# Nanobody substitutions against a PaaI family thioesterase

The target is a PaaI family thioesterase from Roseobacteraceae.

Target sequence: MVGYRTEIDTQTGACLVMLELAPQHLNRNGLLHGGIVATLMDVVCGNTASQHFDAALHPPVVTVSLTLSYIAAARSGQVVASATATGGGASLAYVAGELVDGRGQILATATGVFKRIRG

Starting nanobody, numbered sequentially along the chain: DVQLQESGGGSVQAGGSLTLSCTASGLIKSIKAMGWYRQAPGKERELIATISRDDSTNYKDSVQGRFIITRDNTGDNTKSTVTLQMNRLKPEDTAVYYCNTEPRLGFPDTWGQGTRVTVSS

Backbone model:
Amino acid sequence: MVGYRTEIDTQTGACLVMLELAPQHLNRNGLLHGGIVATLMDVVCGNTASQHFDAALHPPVVTVSLTLSYIAAARSGQVVASATATGGGASLAYVAGELVDGRGQILATATGVFKRIRG
Amino acid sequence: DVQLQESGGGSVQAGGSLTLSCTASGLIKSIKAMGWYRQAPGKERELIATISRDDSTNYKDSVQGRFIITRDNTGDNTKSTVTLQMNRLKPEDTAVYYCNTEPRLGFPDTWGQGTRVTVSS
């Protein structure tokens, strides 16, 4: 289990995903694993896409694509992911995300496409 | 959801000092930076000072050297407080001062209720 926490602004539907880094999140060199970054970004972007489709129903979505740019390394402390919808229609949502450390340094960025299923 | 509580303000003679305070509560991890705007009668609201999570500051030229913004997160993860020390105040500093948040991607900004500052000559 990765151990991230999700918070949603109930009035706007905006999503934060937060993770306190621990040894299981780090590679052999003590740096935040790219796979963990991908997990956090998929979660925040997917939740953002779901809220974009319907904030009340929170429809399930699937990832169509997720493109990541790894900007800076992290070793410890909290990391925070956030995202915004940049476009889409009834079936597809386009989302932009970012991951930062506790001082606001950008660690990674993402662009994603998500598809609404059932609903 | 972020709430802002402002305090300070009031009236002072030119050359005097005032301190404004703004405390953010709620989902403060959604905030990138905090700061102040001001709006004088008949003028547009203008950004005057900001402070980011890494304590980087920015000032409008007209207040640089006179106003000092600082941030205090005294270990309480549920609140973030910023302070604006306003020195050598001039009549043209008379305005309503609004605390404001710069949010992370996807989140709304939040505005304080406004604090009146009056500087008499």
């Amino acid at each position: 289990m990765v151990g991230y926490r999700t918070e949603i602004d109930t009035q706007t539907g905006a999503c934060l995903v937060m993770l306190e880094l621990a040894p299981q999140h780090l590679n052999r060199n003590g740096l935040l694993h790219g796979g963990i970054v991908a997990t956090l970004m998929d979660v925040v972007c997917g939740n953002t896409a779901s809220q974009h489709f319907d904030a009340a129903l929170h429809p399930p979505v699937v990832t169509v694509s997720l493109t990541l740019s790894y900007i800076a390394a992290a070793r410890s402390g909290q990391v925070v992911a956030s995202a915004t919808a940049t476009g889409g229609g009834a079936s597809l949502a386009y989302v932009a995300g970012e991951l930062v450390d506790g001082r606001g340094q950008i660690l990674a960025t993402a662009t994603g496409v998500f598809k609404r299923i059932r609903g | 959801d972020v709430q802002l509580q402002e305090s300070g303000g009031g009236s002072v003679q030119a050359g005097g000092s005032l301190t404004l305070s703004c405390t953010a509560s709620g989902l403060i991890k959604s905030i990138k930076a905090m700061g102040w705007y001001r709006q004088a009668p008949g003028k547009e609201r203008e950004l005057i000072a900001t402070i980011s999570r890494d304590d980087s500051t920015n000032y409008k030229d007209s207040v640089q050297g006179r106003f000092i913004i600082t941030r205090d997160n005294t270990g309480d993860n549920t609140k973030s407080t910023v302070t604006l020390q306003m020195n050598r105040l001039k009549p043209e500093d008379t305005a309503v001062y609004y605390c404001n948040t710069e949010p992370r991607l996807g989140f709304p900004d939040t505005w304080g209720q406004g604090t009146r500052v009056t500087v008499s000559s």

All structures and binding effects described here are computed, and none has been measured.

## CDR3 and CDR1 along the target's strands

Step 1 introduces p.Phe107Tyr into CDR3, and predicted affinity falls far below that of the starting design, which serves as the reference. Phe107 rests against target Asp9, Ala14, Cys15 and Leu16, whereas the tyrosine variant cannot be placed reliably. Tyrosine adds only a hydroxyl, so this largely nonpolar patch may lack room or a partner for it.

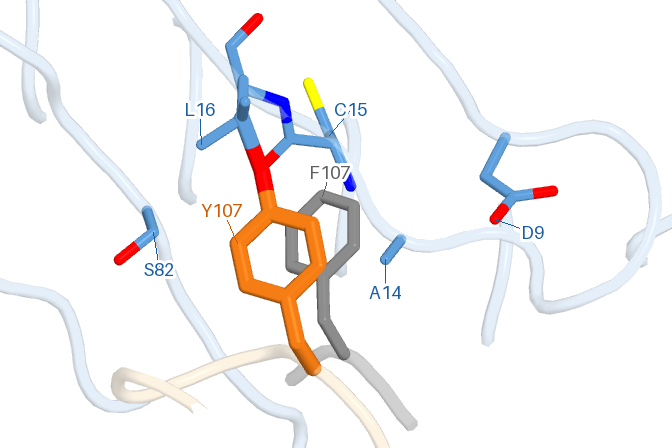
The p.Phe107Tyr substitution, with the old side chain gray, the new one orange, and target Asp9, Ala14, Cys15, Leu16 and Ser82 blue. Only one of the repeated predictions is pictured each time, with dashes for its possible hydrogen bonds; the text follows the consensus of the predictions, so the two can differ.

In step 2, p.Arg104Lys in CDR3 ranks far worse than the reference. Arg104 only grazes target Leu16, Val80, Ser82, Val100 and Asp101, yet lysine leaves the binding mode uncertain. Both residues are positive, which suggests that side-chain shape matters here more than charge.

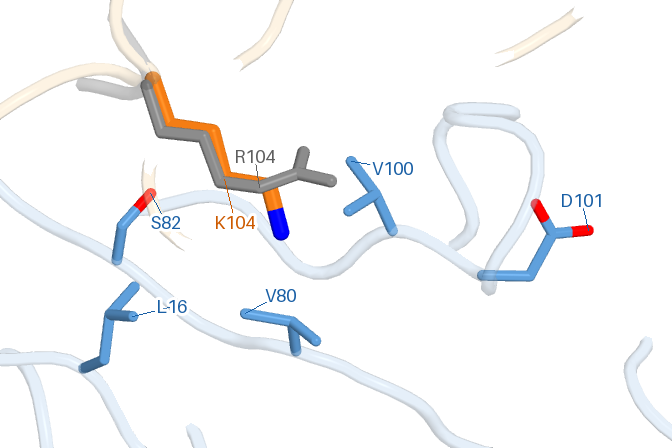
The p.Arg104Lys variant laid onto the reference pose, near target Leu16, Val80 and Val100.

Step 3, p.Leu105Tyr in CDR3, is predicted to weaken binding greatly. Leu105 lies across target strand residues Ser82, Ala83, Thr84, Gly97 and Glu98, and no dependable complex emerges with tyrosine. A long, rigid ring may not fit where the branched leucine does.

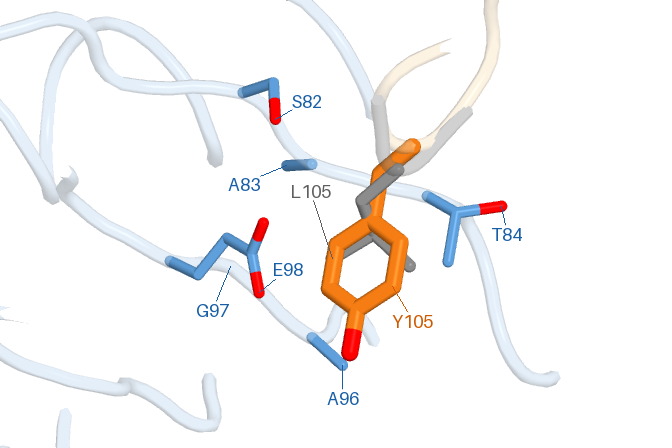
The p.Leu105Tyr substitution beside target Ser82 to Thr84 and Ala96 to Glu98.

Step 4 moves to CDR1 with p.Ser30Lys, which underperforms severely in silico. Ser30 makes only glancing contact with target Leu16, and the lysine variant has no well-defined position on the target. Its extra length or its charge could be responsible.

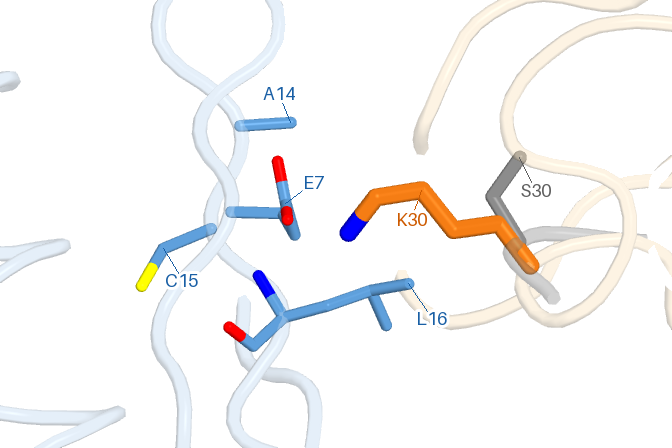
The p.Ser30Lys variant superimposed on the reference pose, with target Glu7, Ala14, Cys15 and Leu16.

With p.Lys29Phe in CDR1, step 5 gives a much lower predicted affinity. Lys29 leans on target Met18 and Gln78 and forms a hydrogen bond to the latter. Phenylalanine's side chain cannot make that bond, which may help explain why the modelled complex becomes unreliable.

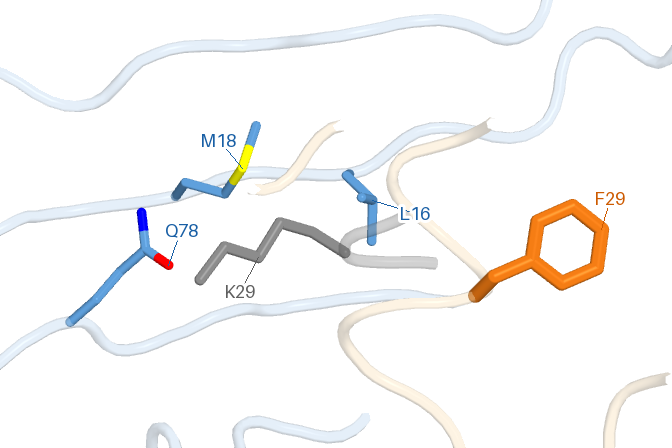
The p.Lys29Phe variant laid onto the reference pose, beside target Leu16, Met18 and Gln78.

Step 6, p.Gly106Phe in CDR3, ranks far worse. Gly106 skims target Ala14, Ala83 and Thr84, while the variant finds no convincing arrangement. Glycine permits close approach and unusual backbone angles, and a bulky ring could interfere with either.

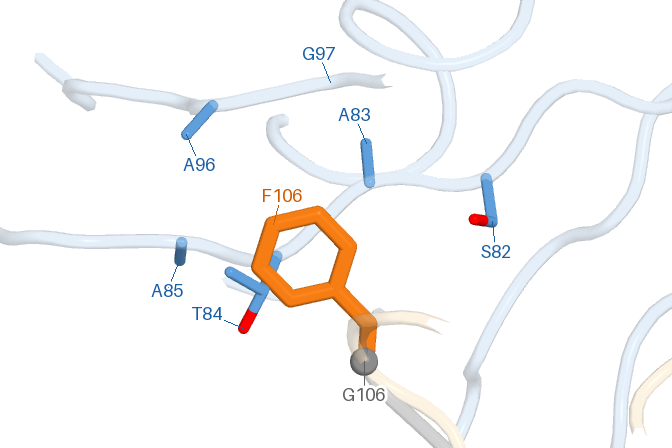
The p.Gly106Phe variant overlaid on the reference pose, near target Ser82 to Ala85, Ala96 and Gly97.

In step 7, the CDR3 substitution p.Leu105Phe is predicted to weaken binding sharply. Leucine's fit against target Ser82 to Thr84, Gly97 and Glu98 gives way to an uncertain placement. Since phenylalanine fares like tyrosine, the aromatic ring is a likelier obstacle than the hydroxyl.

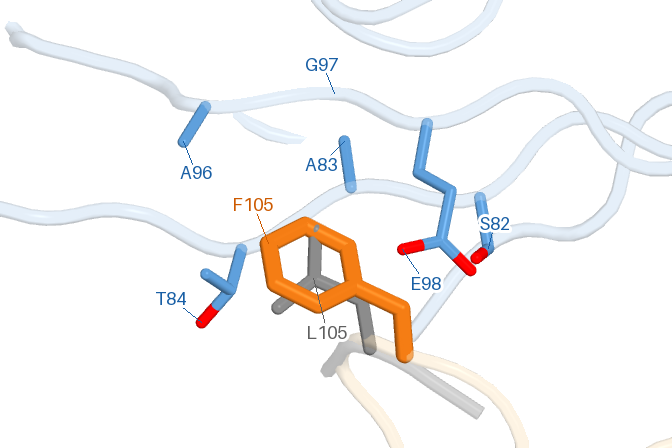
The p.Leu105Phe substitution with target Ser82 to Thr84 and Ala96 to Glu98.

Step 8 tries p.Leu105Asn, which ranks worse than the reference, though by less than the aromatic substitutions. Asn105 retains only light contact with target Ala83 and Thr84, and new packing between binder Pro108 and target Asp9 does not compensate. Asparagine is probably small enough to fit but too polar to replace leucine's packing.

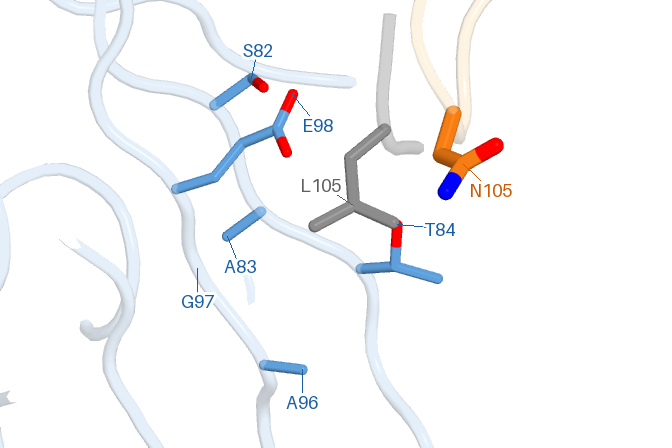
The p.Leu105Asn substitution facing target Ser82 to Thr84 and Ala96 to Glu98.

## CDR2 at the target's Arg103 loop, and CDR1 near its Leu16

Step 9 makes p.Arg53Asn in CDR2, and predicted affinity is lower. Both the old and the new residue lie against target Arg103, and binder Asp54 even gains a hydrogen bond between its backbone and that of Arg103. These contacts do not explain the decline.

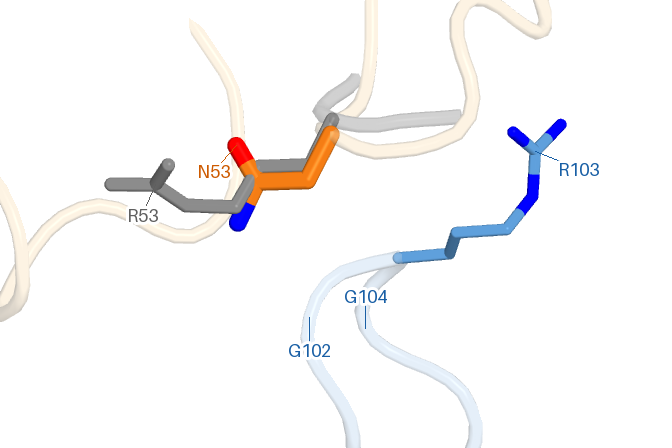
The p.Arg53Asn substitution beside target Gly102, Arg103 and Gly104.

In step 10, p.Ser30Tyr in CDR1 underperforms by a wide margin in silico. Serine sits just within reach of target Leu16, whereas tyrosine yields no trustworthy complex. A neutral ring thus does as poorly as charged lysine, pointing to size as a possible common cause.

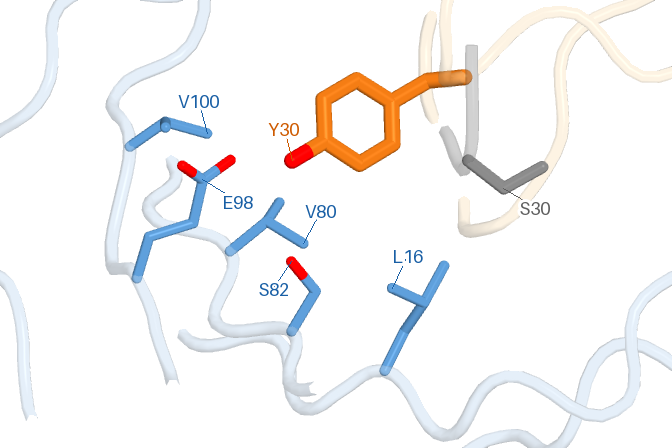
The p.Ser30Tyr substitution with target Leu16, Val80, Ser82, Glu98 and Val100.

Step 11, p.Leu27Pro in CDR1, ranks far worse. Leu27 contacts target Glu7 and Leu16, and with proline the nanobody's placement is unresolved. Proline shortens the nonpolar reach and restricts the backbone, so both packing and loop shape may suffer.

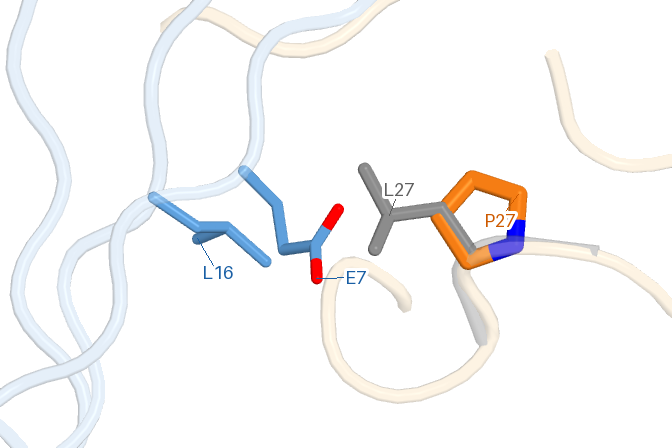
The p.Leu27Pro variant laid onto the reference pose, next to target Glu7 and Leu16.

Step 12, p.Ser52Tyr in CDR2, is predicted to strengthen binding, and the variant replaces the starting design as the reference. Ser52 has no consistent partner, whereas Tyr52 reaches target Arg103 and Gly104. An aromatic ring offers a broad face to an arginine and to the exposed backbone of a glycine, which plausibly suits this loop.

Other contacts shift too. Binder Lys29 and Lys32 gain salt bridges with target Glu7 and Glu98, respectively, and binder Leu27 trades target Leu16 for Asp9. Binder Lys29 loses its hydrogen bond to target Gln78, and binder Arg53 its packing against target Arg103. The benefit may therefore come partly from a resettling of the whole interface.

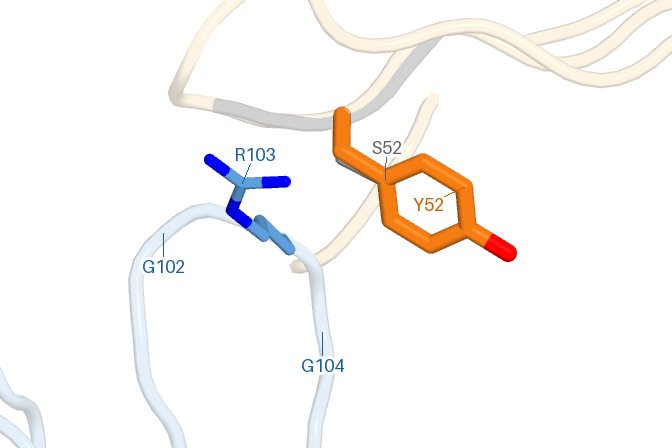
The p.Ser52Tyr substitution, with the old binder laid onto the new pose, beside target Gly102, Arg103 and Gly104.

Step 13 adds p.Ser30Asp in CDR1 to the Tyr52 reference, and predicted affinity drops steeply. Serine's faint contact with target Leu16 is replaced by no reliable binding mode. Positive, aromatic and negative replacements all rank far worse, suggesting that the site or the loop's conformation requires a small residue.

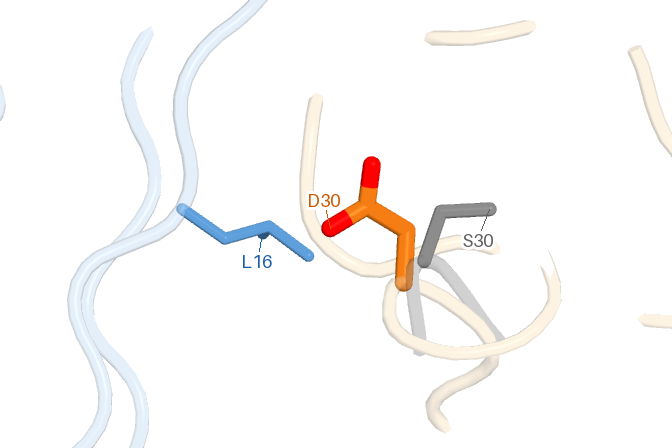
The p.Ser30Asp variant superimposed on the reference pose, near target Leu16.

## The target's Val80 patch and the surrounding binder loops

In step 14, p.Arg104Phe in CDR3 outperforms the reference in silico and is carried forward with Tyr52. In the outgoing reference, Arg104 presses against target Leu16 and Val80, and Phe104 extends this packing to Val100. These aliphatic residues probably suit a nonpolar ring better than a charged group. A preference for flat groups would also fit step 2, since arginine has a planar tip that lysine lacks.

Elsewhere, binder Arg53 gains a hydrogen bond to target Gln78, while binder Lys29 and Lys32 lose their packing against target Met18 and Val100, respectively.

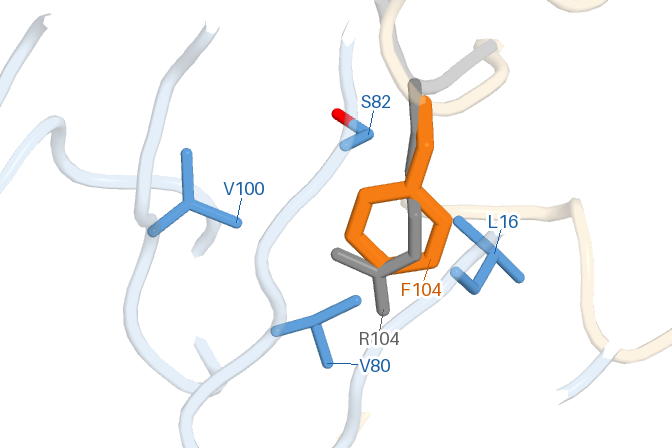
The p.Arg104Phe substitution with target Leu16, Val80, Ser82 and Val100.

Step 15, p.Asp54Tyr in CDR2, is predicted to weaken binding greatly. Asp54 nestles against target Gly102 and Arg103, with a main-chain hydrogen bond to the backbone of Gly102. The tyrosine variant cannot be positioned with confidence, perhaps because the ring prevents the two backbones from approaching closely.

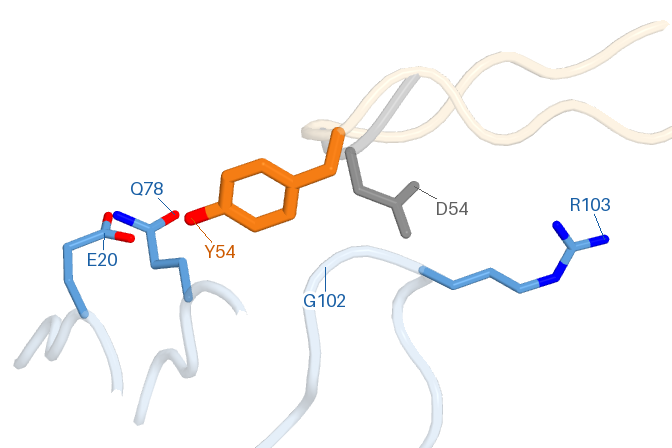
The p.Asp54Tyr variant overlaid on the reference pose, with target Glu20, Gln78, Gly102 and Arg103.

In step 16, p.Phe104Tyr in CDR3 leaves predicted affinity about the same, so the reference keeps phenylalanine. Tyr104 covers the same target residues, Leu16, Val80 and Val100. The ring appears to supply the useful contact, and the hydroxyl is tolerated here, in contrast to binder position 107.

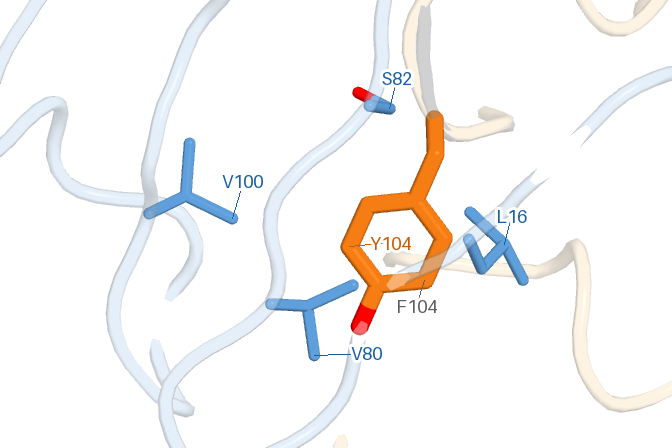
The p.Phe104Tyr substitution beside target Leu16, Val80, Ser82 and Val100.

Step 17, p.Ala33Ser in CDR1, ranks about level with the reference and is not retained. Neither residue makes lasting contact with the target, consistent with a small change that leaves the interface undisturbed.

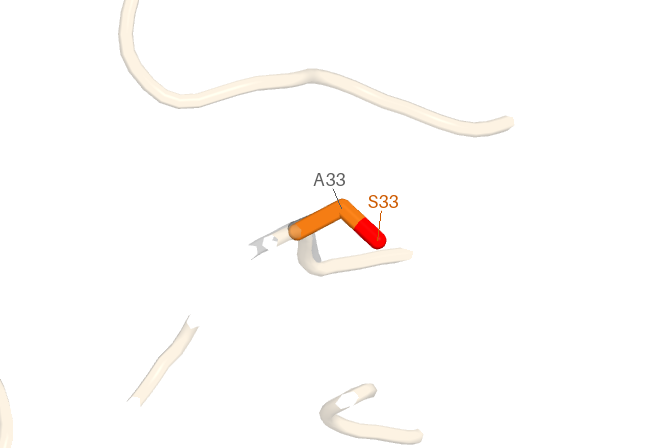
The p.Ala33Ser substitution, with no target residue close enough to be drawn.

## The assembled interface

The best design carries p.Ser52Tyr and p.Arg104Phe. It ranks far better than the starting nanobody, and its interface is predicted with moderate confidence.

Final nanobody sequence: DVQLQESGGGSVQAGGSLTLSCTASGLIKSIKAMGWYRQAPGKERELIATIYRDDSTNYKDSVQGRFIITRDNTGDNTKSTVTLQMNRLKPEDTAVYYCNTEPFLGFPDTWGQGTRVTVSS

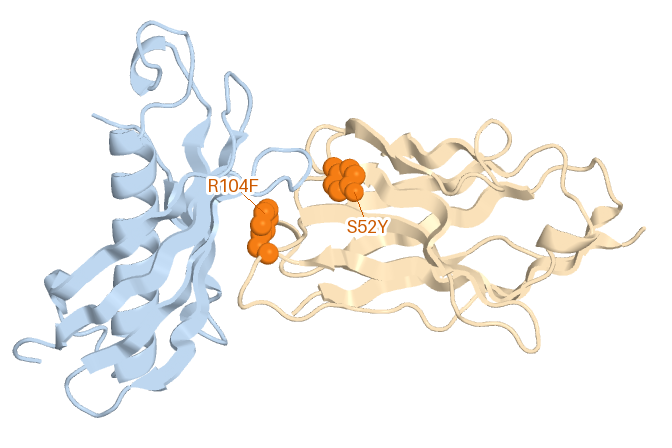
The whole final complex, with the target pale blue, the binder pale orange, and the side chains introduced by p.Ser52Tyr and p.Arg104Phe as orange spheres.

On the target's strands, the predictions favor closely fitted, mostly nonpolar side chains from CDR3. Binder position 104 does best with phenylalanine or tyrosine over target Leu16, Val80 and Val100. Position 105 favors leucine, which spans target Ser82 to Thr84, Gly97 and Glu98 and makes a backbone hydrogen bond to Ser82. Position 107 favors phenylalanine against target Ala14 to Leu16.

At the target's Gly102 to Gly104 loop, the predictions favor tyrosine at binder position 52 among polar neighbors. In the final model, Tyr52 lies against target Arg103, binder Arg53 and Asp54 bond to target Gly102 backbone to backbone, and binder Ser56 and Thr57 form hydrogen bonds with Arg103. In CDR1, the favored design keeps Leu27 against target Asp9, and Lys29 and Lys32 as positive partners for target Glu7 and Glu98.

The predictions argue against larger side chains at binder Ser30 and against aromatic rings at positions 29, 54, 105 and 106. They also disfavor proline at 27, asparagine at 53 or 105, lysine at 104 and tyrosine at 107. Added rings are favored at 52 and 104, where they extend packing, while compact Ser30, Asp54 and Gly106 are best preserved.